The binder covers a mixed surface on the bacterial RQC P-site tRNA stabilizing factor: hydrophobic side chains from strands and a loop, bordered by lysines, arginines and glutamates. Nothing here is measured in a lab, as structures and outcomes alike are computed predictions.

Target: MRIDKYLKLTRIIKRRTIAQEACDQGRVSINDKVAKASTNVNMGDIIQIQFGEKLLKYEVLDIKEHVKKEDTESLYRML

Starting nanobody: EVQLVESGGGVVQPGGSLRLSCAASGFTISDYTMSWVRQAPGKGPEWVSSILDSHDIKLYADSVKGRFTISRDNSKNTLYLQMNSLRPEDTALYYCARDRGFGQIPGLDVSSQGTLVTVSS

Co-folded model of the target and the binder:
């Protein structure tokens, strides 16, 4: 699954266009490597998102094409 | 039309408290990351705090952590900043913004005009 889609489905970034912009600006990394919006996400990956002076970290726990809004937090763990 | 209108600034003594409000119109505040930014006299703008659209995660600059609290009331479409234990170095123009820049000030797409907070004896 593309990271821009994963970020949207998990609601880590609610809008896919904003997730794409974050990747294009170099603010999103997977396993310490800057990701493109098209980069695939794998189970156990560590996603990092730069927010100002803060670095947000998320561990991928599950990858599903369809998930209910109330279940989106179960797909990842914020570190 | 998208607007942000802030209020609650003023003059306060060191150690005092103020609560800033930011009323949004033309969009739903809970759908976006919202930020507070301040600009002290003669300085560039400084990010203060954000509340993320992702499960209301709250982030603070180290200089205000433990003293300031960001919140929002979705029923009133209003963002708040509770400022406690104020110090003279907190003196600045405070404004709220809709944040598309991931905590970077050039990435703010709508901002309020600002409300002055002065902390002095």
């Amino acid at each position: 699954m593309r990271i821009d889609k994963y970020l949207k489905l998990t609601r880590i970034i609610k809008r896919r266009t904003i997730a794409q912009e974050a990747c294009d600006q170099g603010r999103v990394s997977i396993n310490d490597k800057v990701a493109k919006a098209s980069t695939n996400v794998n189970m156990g990956d560590i996603i990092q998102i730069q927010f100002g002076e803060k670095l947000l970290k998320y561990e991928v726990l599950d990858i599903k094409e369809h998930v209910k809004k109330e279940d989106t937090e179960s797909l990842y763990r914020m570190l | 039309e998208v607007q942000l209108v802030e209020s609650g600034g003023g003059v306060v003594q060191p150690g005092g408290s103020l609560r800033l409000s930011c009323a949004a119109s033309g969009f739903t505040i809970s759908d976006y990351t919202m930020s507070w930014v301040r600009q002290a006299p003669g300085k560039g703008p400084e990010w203060v705090s954000s509340i993320l659209d992702s499960h209301d995660i709250k982030l603070y600059a180290d200089s205000v952590k433990g003293r300031f609290t960001i919140s929002r009331d979705n029923s009133k479409n209003t963002l708040y900043l509770q400022m406690n234990s104020l110090r003279p170095e907190d003196t600045a123009l405070y404004y709220c913004a809709r944040d598309r820049g991931f905590g970077q000030i050039p990435g703010l797409d709508v901002s309020s005009q600002g409300t002055l907070v002065t902390v002095s004896s």

Numbering is sequential along each chain, and residues are the binder's unless labelled as the target's. At the start, T33, W47, S50, L52, L59 and F102 gather around target F51.

Q: Does H55→R + Q104→E improve the fit with the target?

A: Yes, predicted binding improves, and both mutations are kept. In CDR2, H55 rests against target E73 and hydrogen-bonds to target Y76. R55 does the same, adding a salt bridge to target E73 and hydrogen bonds to target T72 and the target T10 backbone, despite the nearby positive charge of target R11. In the third loop, E104 turns a packing contact with target R27 into a salt bridge. Either charge pair may help.

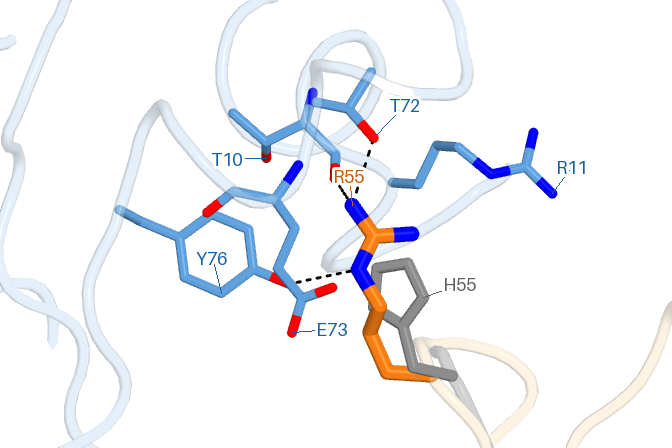
H55→R beside target R11, E73 and Y76, with the old side chain gray, the new one orange and target residues blue. Dashes in these pictures mark polar contacts in a single prediction; the text counts only contacts that most of the models share.

Q: How does binding shift, if at all, with S54→T + I57→E?

A: It shifts downward in the prediction. In the best design so far, these CDR2 residues touch target I12 and M78 respectively, and S54 hydrogen-bonds to the target R11 backbone. The candidate cannot be placed reliably, so its new contacts are unknown.

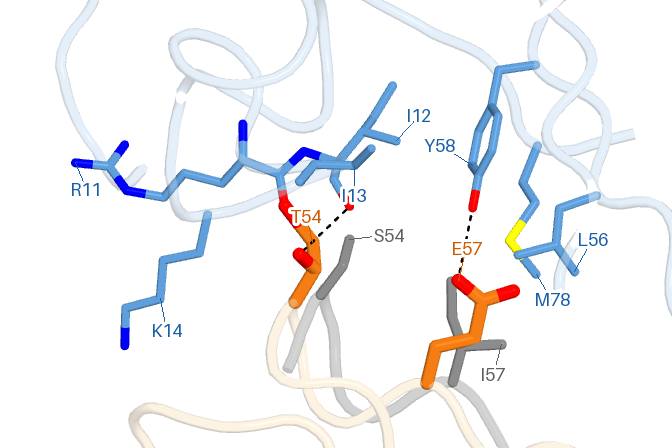
S54→T + I57→E near target R11, I12 and M78.

Q: Does S50→I + R55→K + R100→L make the association less stable?

A: Yes, it is predicted to be far less stable. S50 lies against target F51, while R55 and R100 form salt bridges with target E73 and E21. Leucine cannot pair with a charge, and lysine offers fewer hydrogen bonds than arginine, but no dependable structure shows what matters here.

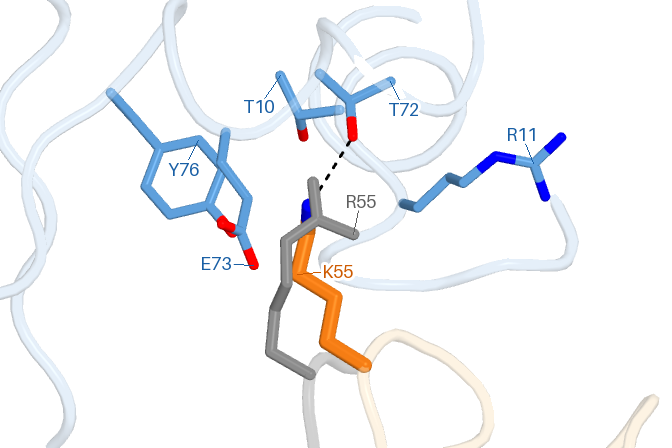
R55→K among target T10, T72, E73 and Y76.

Q: Would ordering D53→E + R100→W give me a better binder?

A: No, a worse one is expected. D53 in CDR2 leans on target K14, and R100 pairs with target E21. The new arrangement is uncertain, though losing that charge pair is a plausible cost.

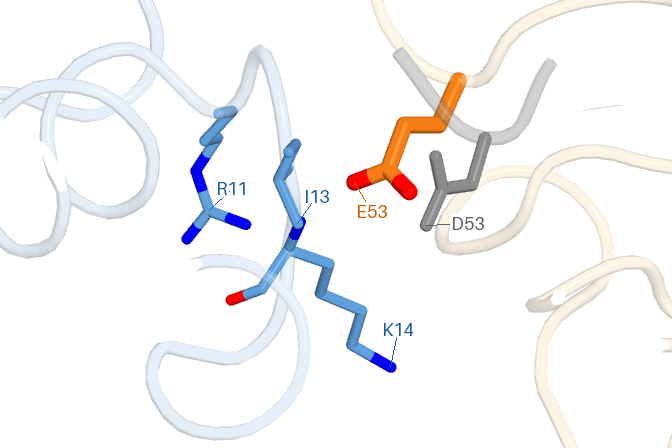
D53→E beside target R11, I13 and K14.

Q: Any binding benefit from Y32→G + S54→N?

A: None, it is a predicted liability. N54 adds hydrogen bonds to target Y58 and Y76, but glycine removes the CDR1 tyrosine's packing and hydrogen bond with target R15. The salt bridge from R100 to target E21 also disappears, and the losses seem to outweigh the gains.

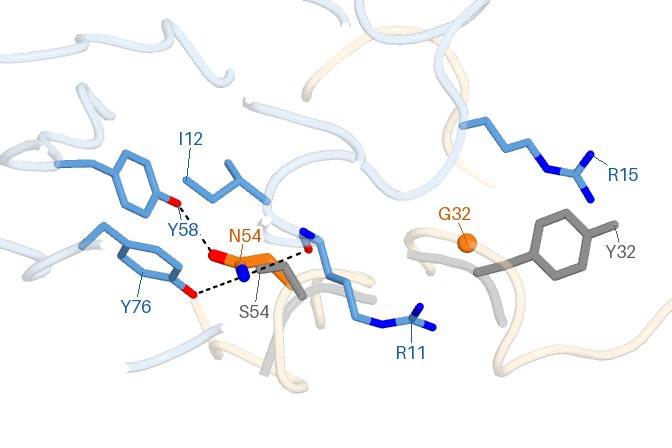
Y32→G + S54→N with target I12, R15, Y58 and Y76.

Q: Does D53→E + G101→F weaken or strengthen the grip on the target?

A: It greatly strengthens the modelled grip, and both mutations carry forward. G101, in the third loop, only grazes target F51, whereas F101 nestles among target I13, I49, F51 and L56. E53 keeps the contact with target K14 and adds hydrogen bonds to it. Burying a ring in that hydrophobic patch is an appealing explanation, though neither mutation is tested alone.

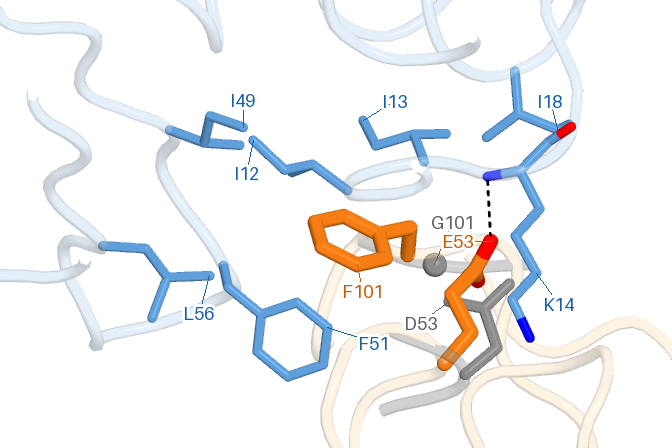
D53→E + G101→F with target I13, K14, I49, F51 and L56.

Q: Does D31→S + S54→R improve complementarity at the interface?

A: No, predicted binding worsens sharply. D31 in CDR1 scarcely reaches target K14, and S54 sits against target I12. No reliable pose emerges, but a long, positive arginine may be unwelcome near target R11 and K14.

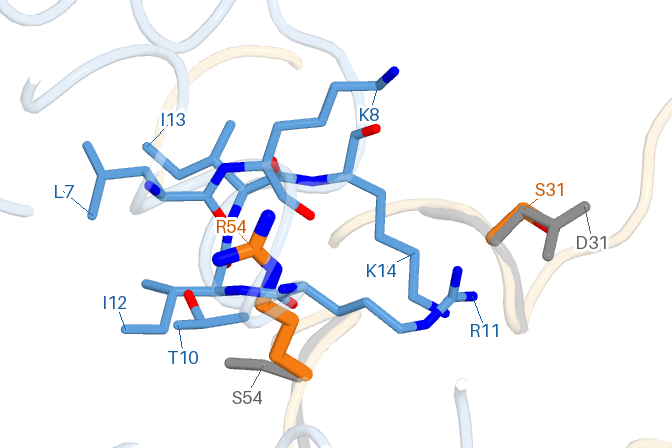
D31→S + S54→R laid onto the earlier design's pose, near target R11, I12 and K14.

Q: Which way, if any, does binding move with Y32→D + F101→L?

A: It moves far downward in the model. D32 trades packing against target R15 for a salt bridge. L101 leaves the hydrophobic patch and merely brushes target E21, Q25 and R27, while R100 loses its salt bridge. Being hydrophobic may not be enough at position 101.

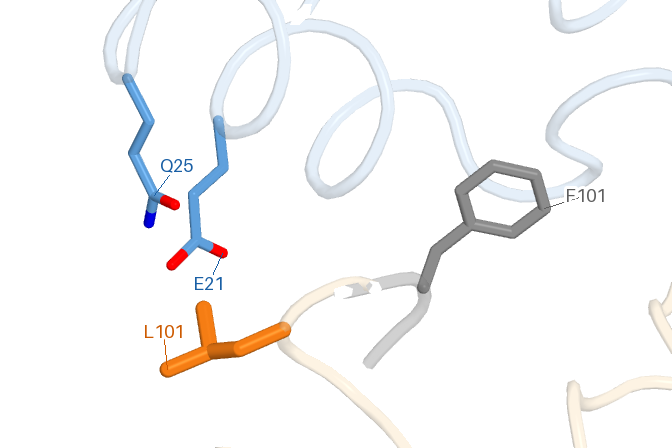
F101→L near target E21 and Q25, with the old binder laid onto the new pose.

Q: Does D31→P + L52→I + G103→S destabilize the complex?

A: Yes, computed stability falls steeply. L52 in CDR2 presses against target F51, while D31 and G103 touch the target only lightly. Adding proline or replacing glycine could distort the loops, but without a trustworthy pose the cause stays open.

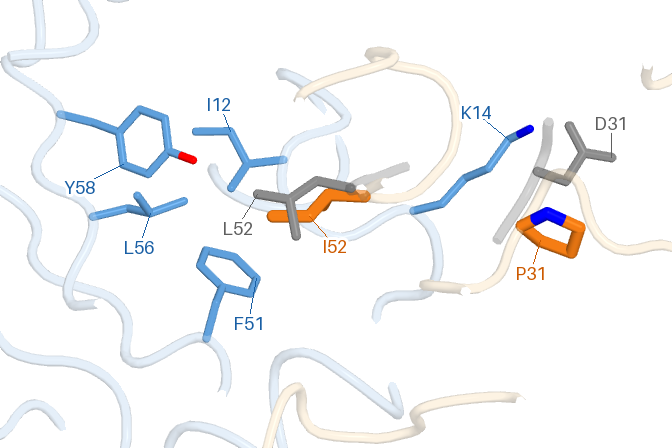
D31→P + L52→I near target K14, F51 and L56.

Q: Would Y32→N + R55→G be a better binder to order?

A: No, it is predicted to be worse. N32 hardly reaches target R15, and G55 gives up the salt bridge to target E73 and the packing against target Y76. A new salt bridge from D31 to target K14 apparently fails to compensate.

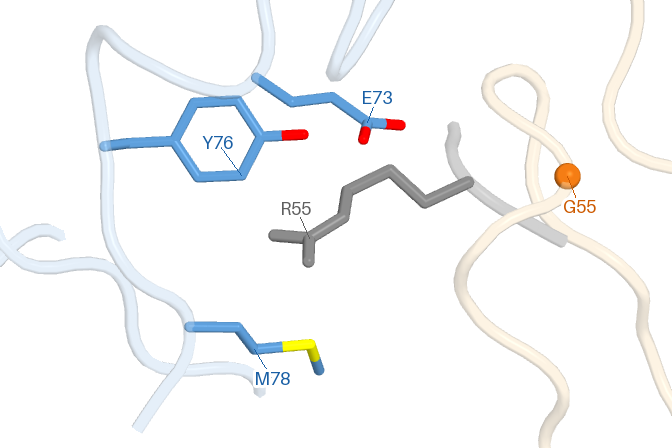
R55→G beside target E73, Y76 and M78.

Q: Is there anything to gain from S30→N + P106→S?

A: Yes, a predicted benefit, so both mutations stay. N30 in CDR1 keeps the same backbone hydrogen bond to target K14, and position 106 has no steady target contact before or after. The F101 backbone gains a hydrogen bond to target R27 as E104 loses its salt bridge there. These contacts do not clearly explain the gain.

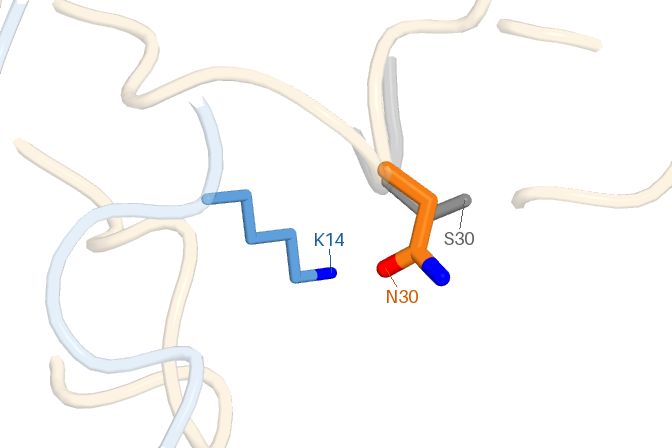
S30→N beside target K14.

Q: Does Y32→N + E53→D loosen or tighten the binder's hold?

A: It loosens the predicted hold greatly. N32 still hydrogen-bonds to target R15 but lacks the ring's packing. The shorter D53 loses its hydrogen bond to the target K14 backbone. Both ring surface and side-chain reach may count.

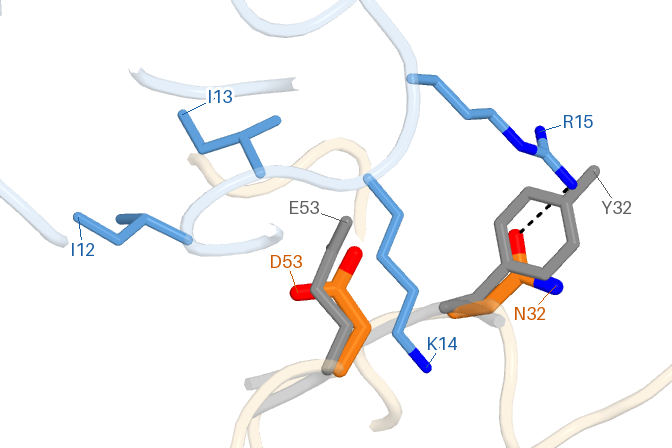
Y32→N + E53→D with target K14 and R15.

Q: Does D31→Y + R100→Q make the two surfaces a better match?

A: No, modelled binding is far worse. Y31 gains packing against target K14, but neutral Q100 loses the salt bridge to target E21 and only skims target R15 and I18. The F101 hydrogen bond to target R27 goes too. The missing charge at 100 is again a suspect.

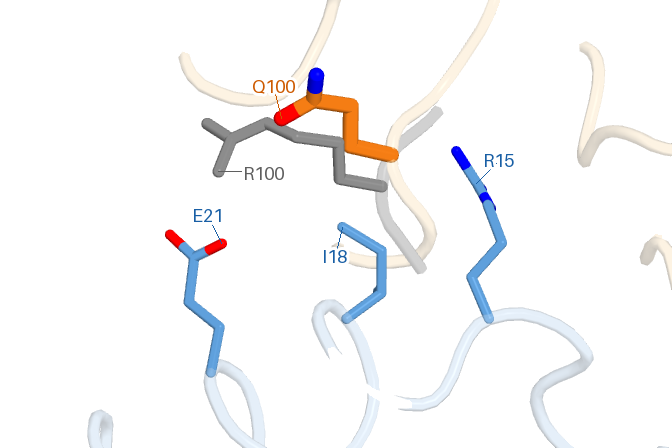
R100→Q near target R15, I18 and E21.

Q: Can you tell me whether binding shifts with D31→G + G103→P?

A: It shifts far downward in the prediction. Position 31 remains marginal, and P103 packs more fully against target F51 and G52 than glycine does. However, F101 loses contact with target I49 and L56, and its hydrogen bond to target R27. Rigid proline may reshape the loop and unseat the ring.

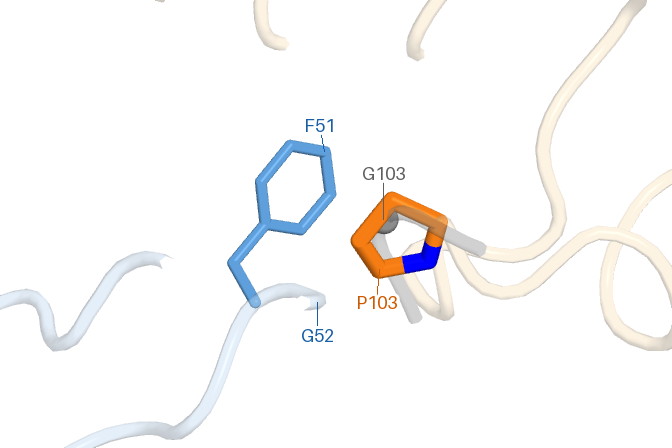
G103→P beside target F51 and G52.

Q: Is the association less stable with L52→G + R55→S + D99→N?

A: Yes, it is expected to be much less stable. L52 contacts target F51, R55 engages target E73 and Y76, and D99 in CDR3 just reaches target F51. The new pose is uncertain, but shrinking two interface side chains probably sacrifices packing and a charge pair.

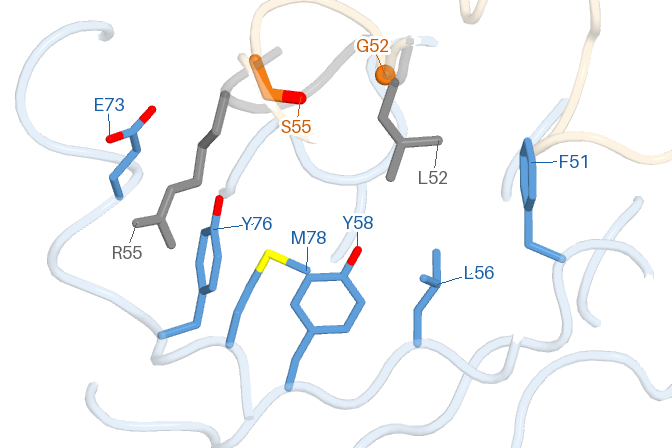
L52→G + R55→S laid onto the earlier design's pose, near target F51, E73 and Y76.

Q: Would ordering D31→T + S54→T + I57→E improve on the best design so far?

A: Yes, a better binder is predicted, and all three mutations are kept. T31 stays peripheral, and E57 preserves the contact with target M78. T54 still packs against target I12, adding a hydrogen bond to its backbone and contact with target Y58. The same mutations at 54 and 57 fare worse in an earlier candidate, so their effect seems to depend on T31 or on the mutations adopted in between.

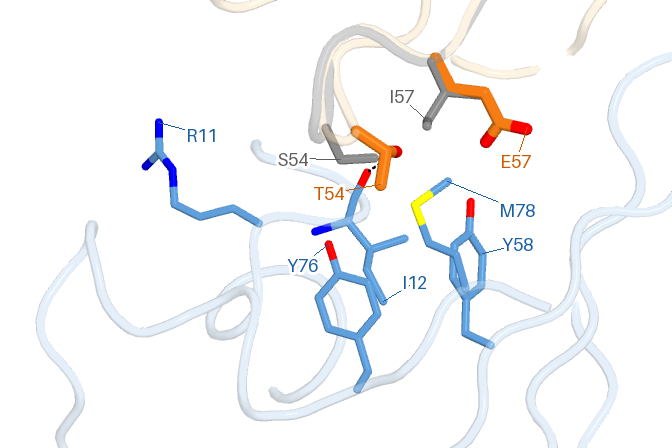
S54→T + I57→E with target I12, Y58 and M78.

This candidate is the best overall, with predicted binding far better than the start. It carries S30→N + D31→T + D53→E + S54→T + H55→R + I57→E + G101→F + Q104→E + P106→S.

Final design: EVQLVESGGGVVQPGGSLRLSCAASGFTINTYTMSWVRQAPGKGPEWVSSILETRDEKLYADSVKGRFTISRDNSKNTLYLQMNSLRPEDTALYYCARDRFFGEISGLDVSSQGTLVTVSS

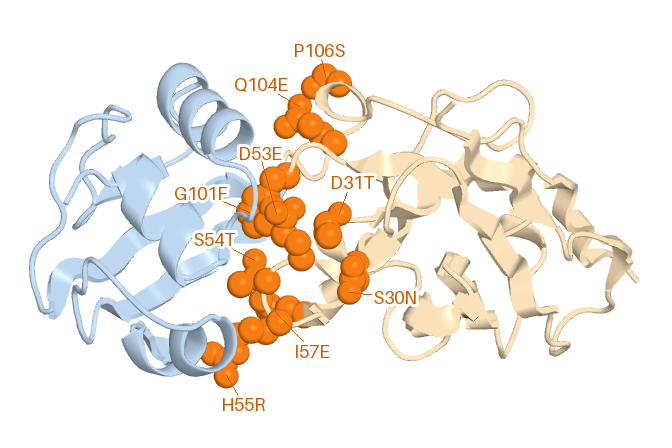
The whole final complex, with the target pale blue, the binder pale orange and side chains that differ from the start as orange spheres.

Because mutations arrive in groups, each position's role is an inference. The predictions favor a hydrophobic centre, with phenylalanine at 101 against target I13, I49, F51 and L56, L52 on the same patch, and the F102 backbone bonded to target G52. Around it, they favor arginines at 55 and 100 for target E73 and E21, tyrosine at 32 for target R15, and glutamate at 53 to reach the target K14 backbone. Position 54 appears to suit a small side chain with a hydroxyl, its best identity depending on context.

They disfavor candidates that remove those arginines or the rings at 32 and 101, put arginine at 54 beside the target's positive loop, or replace the flexible glycine at 103.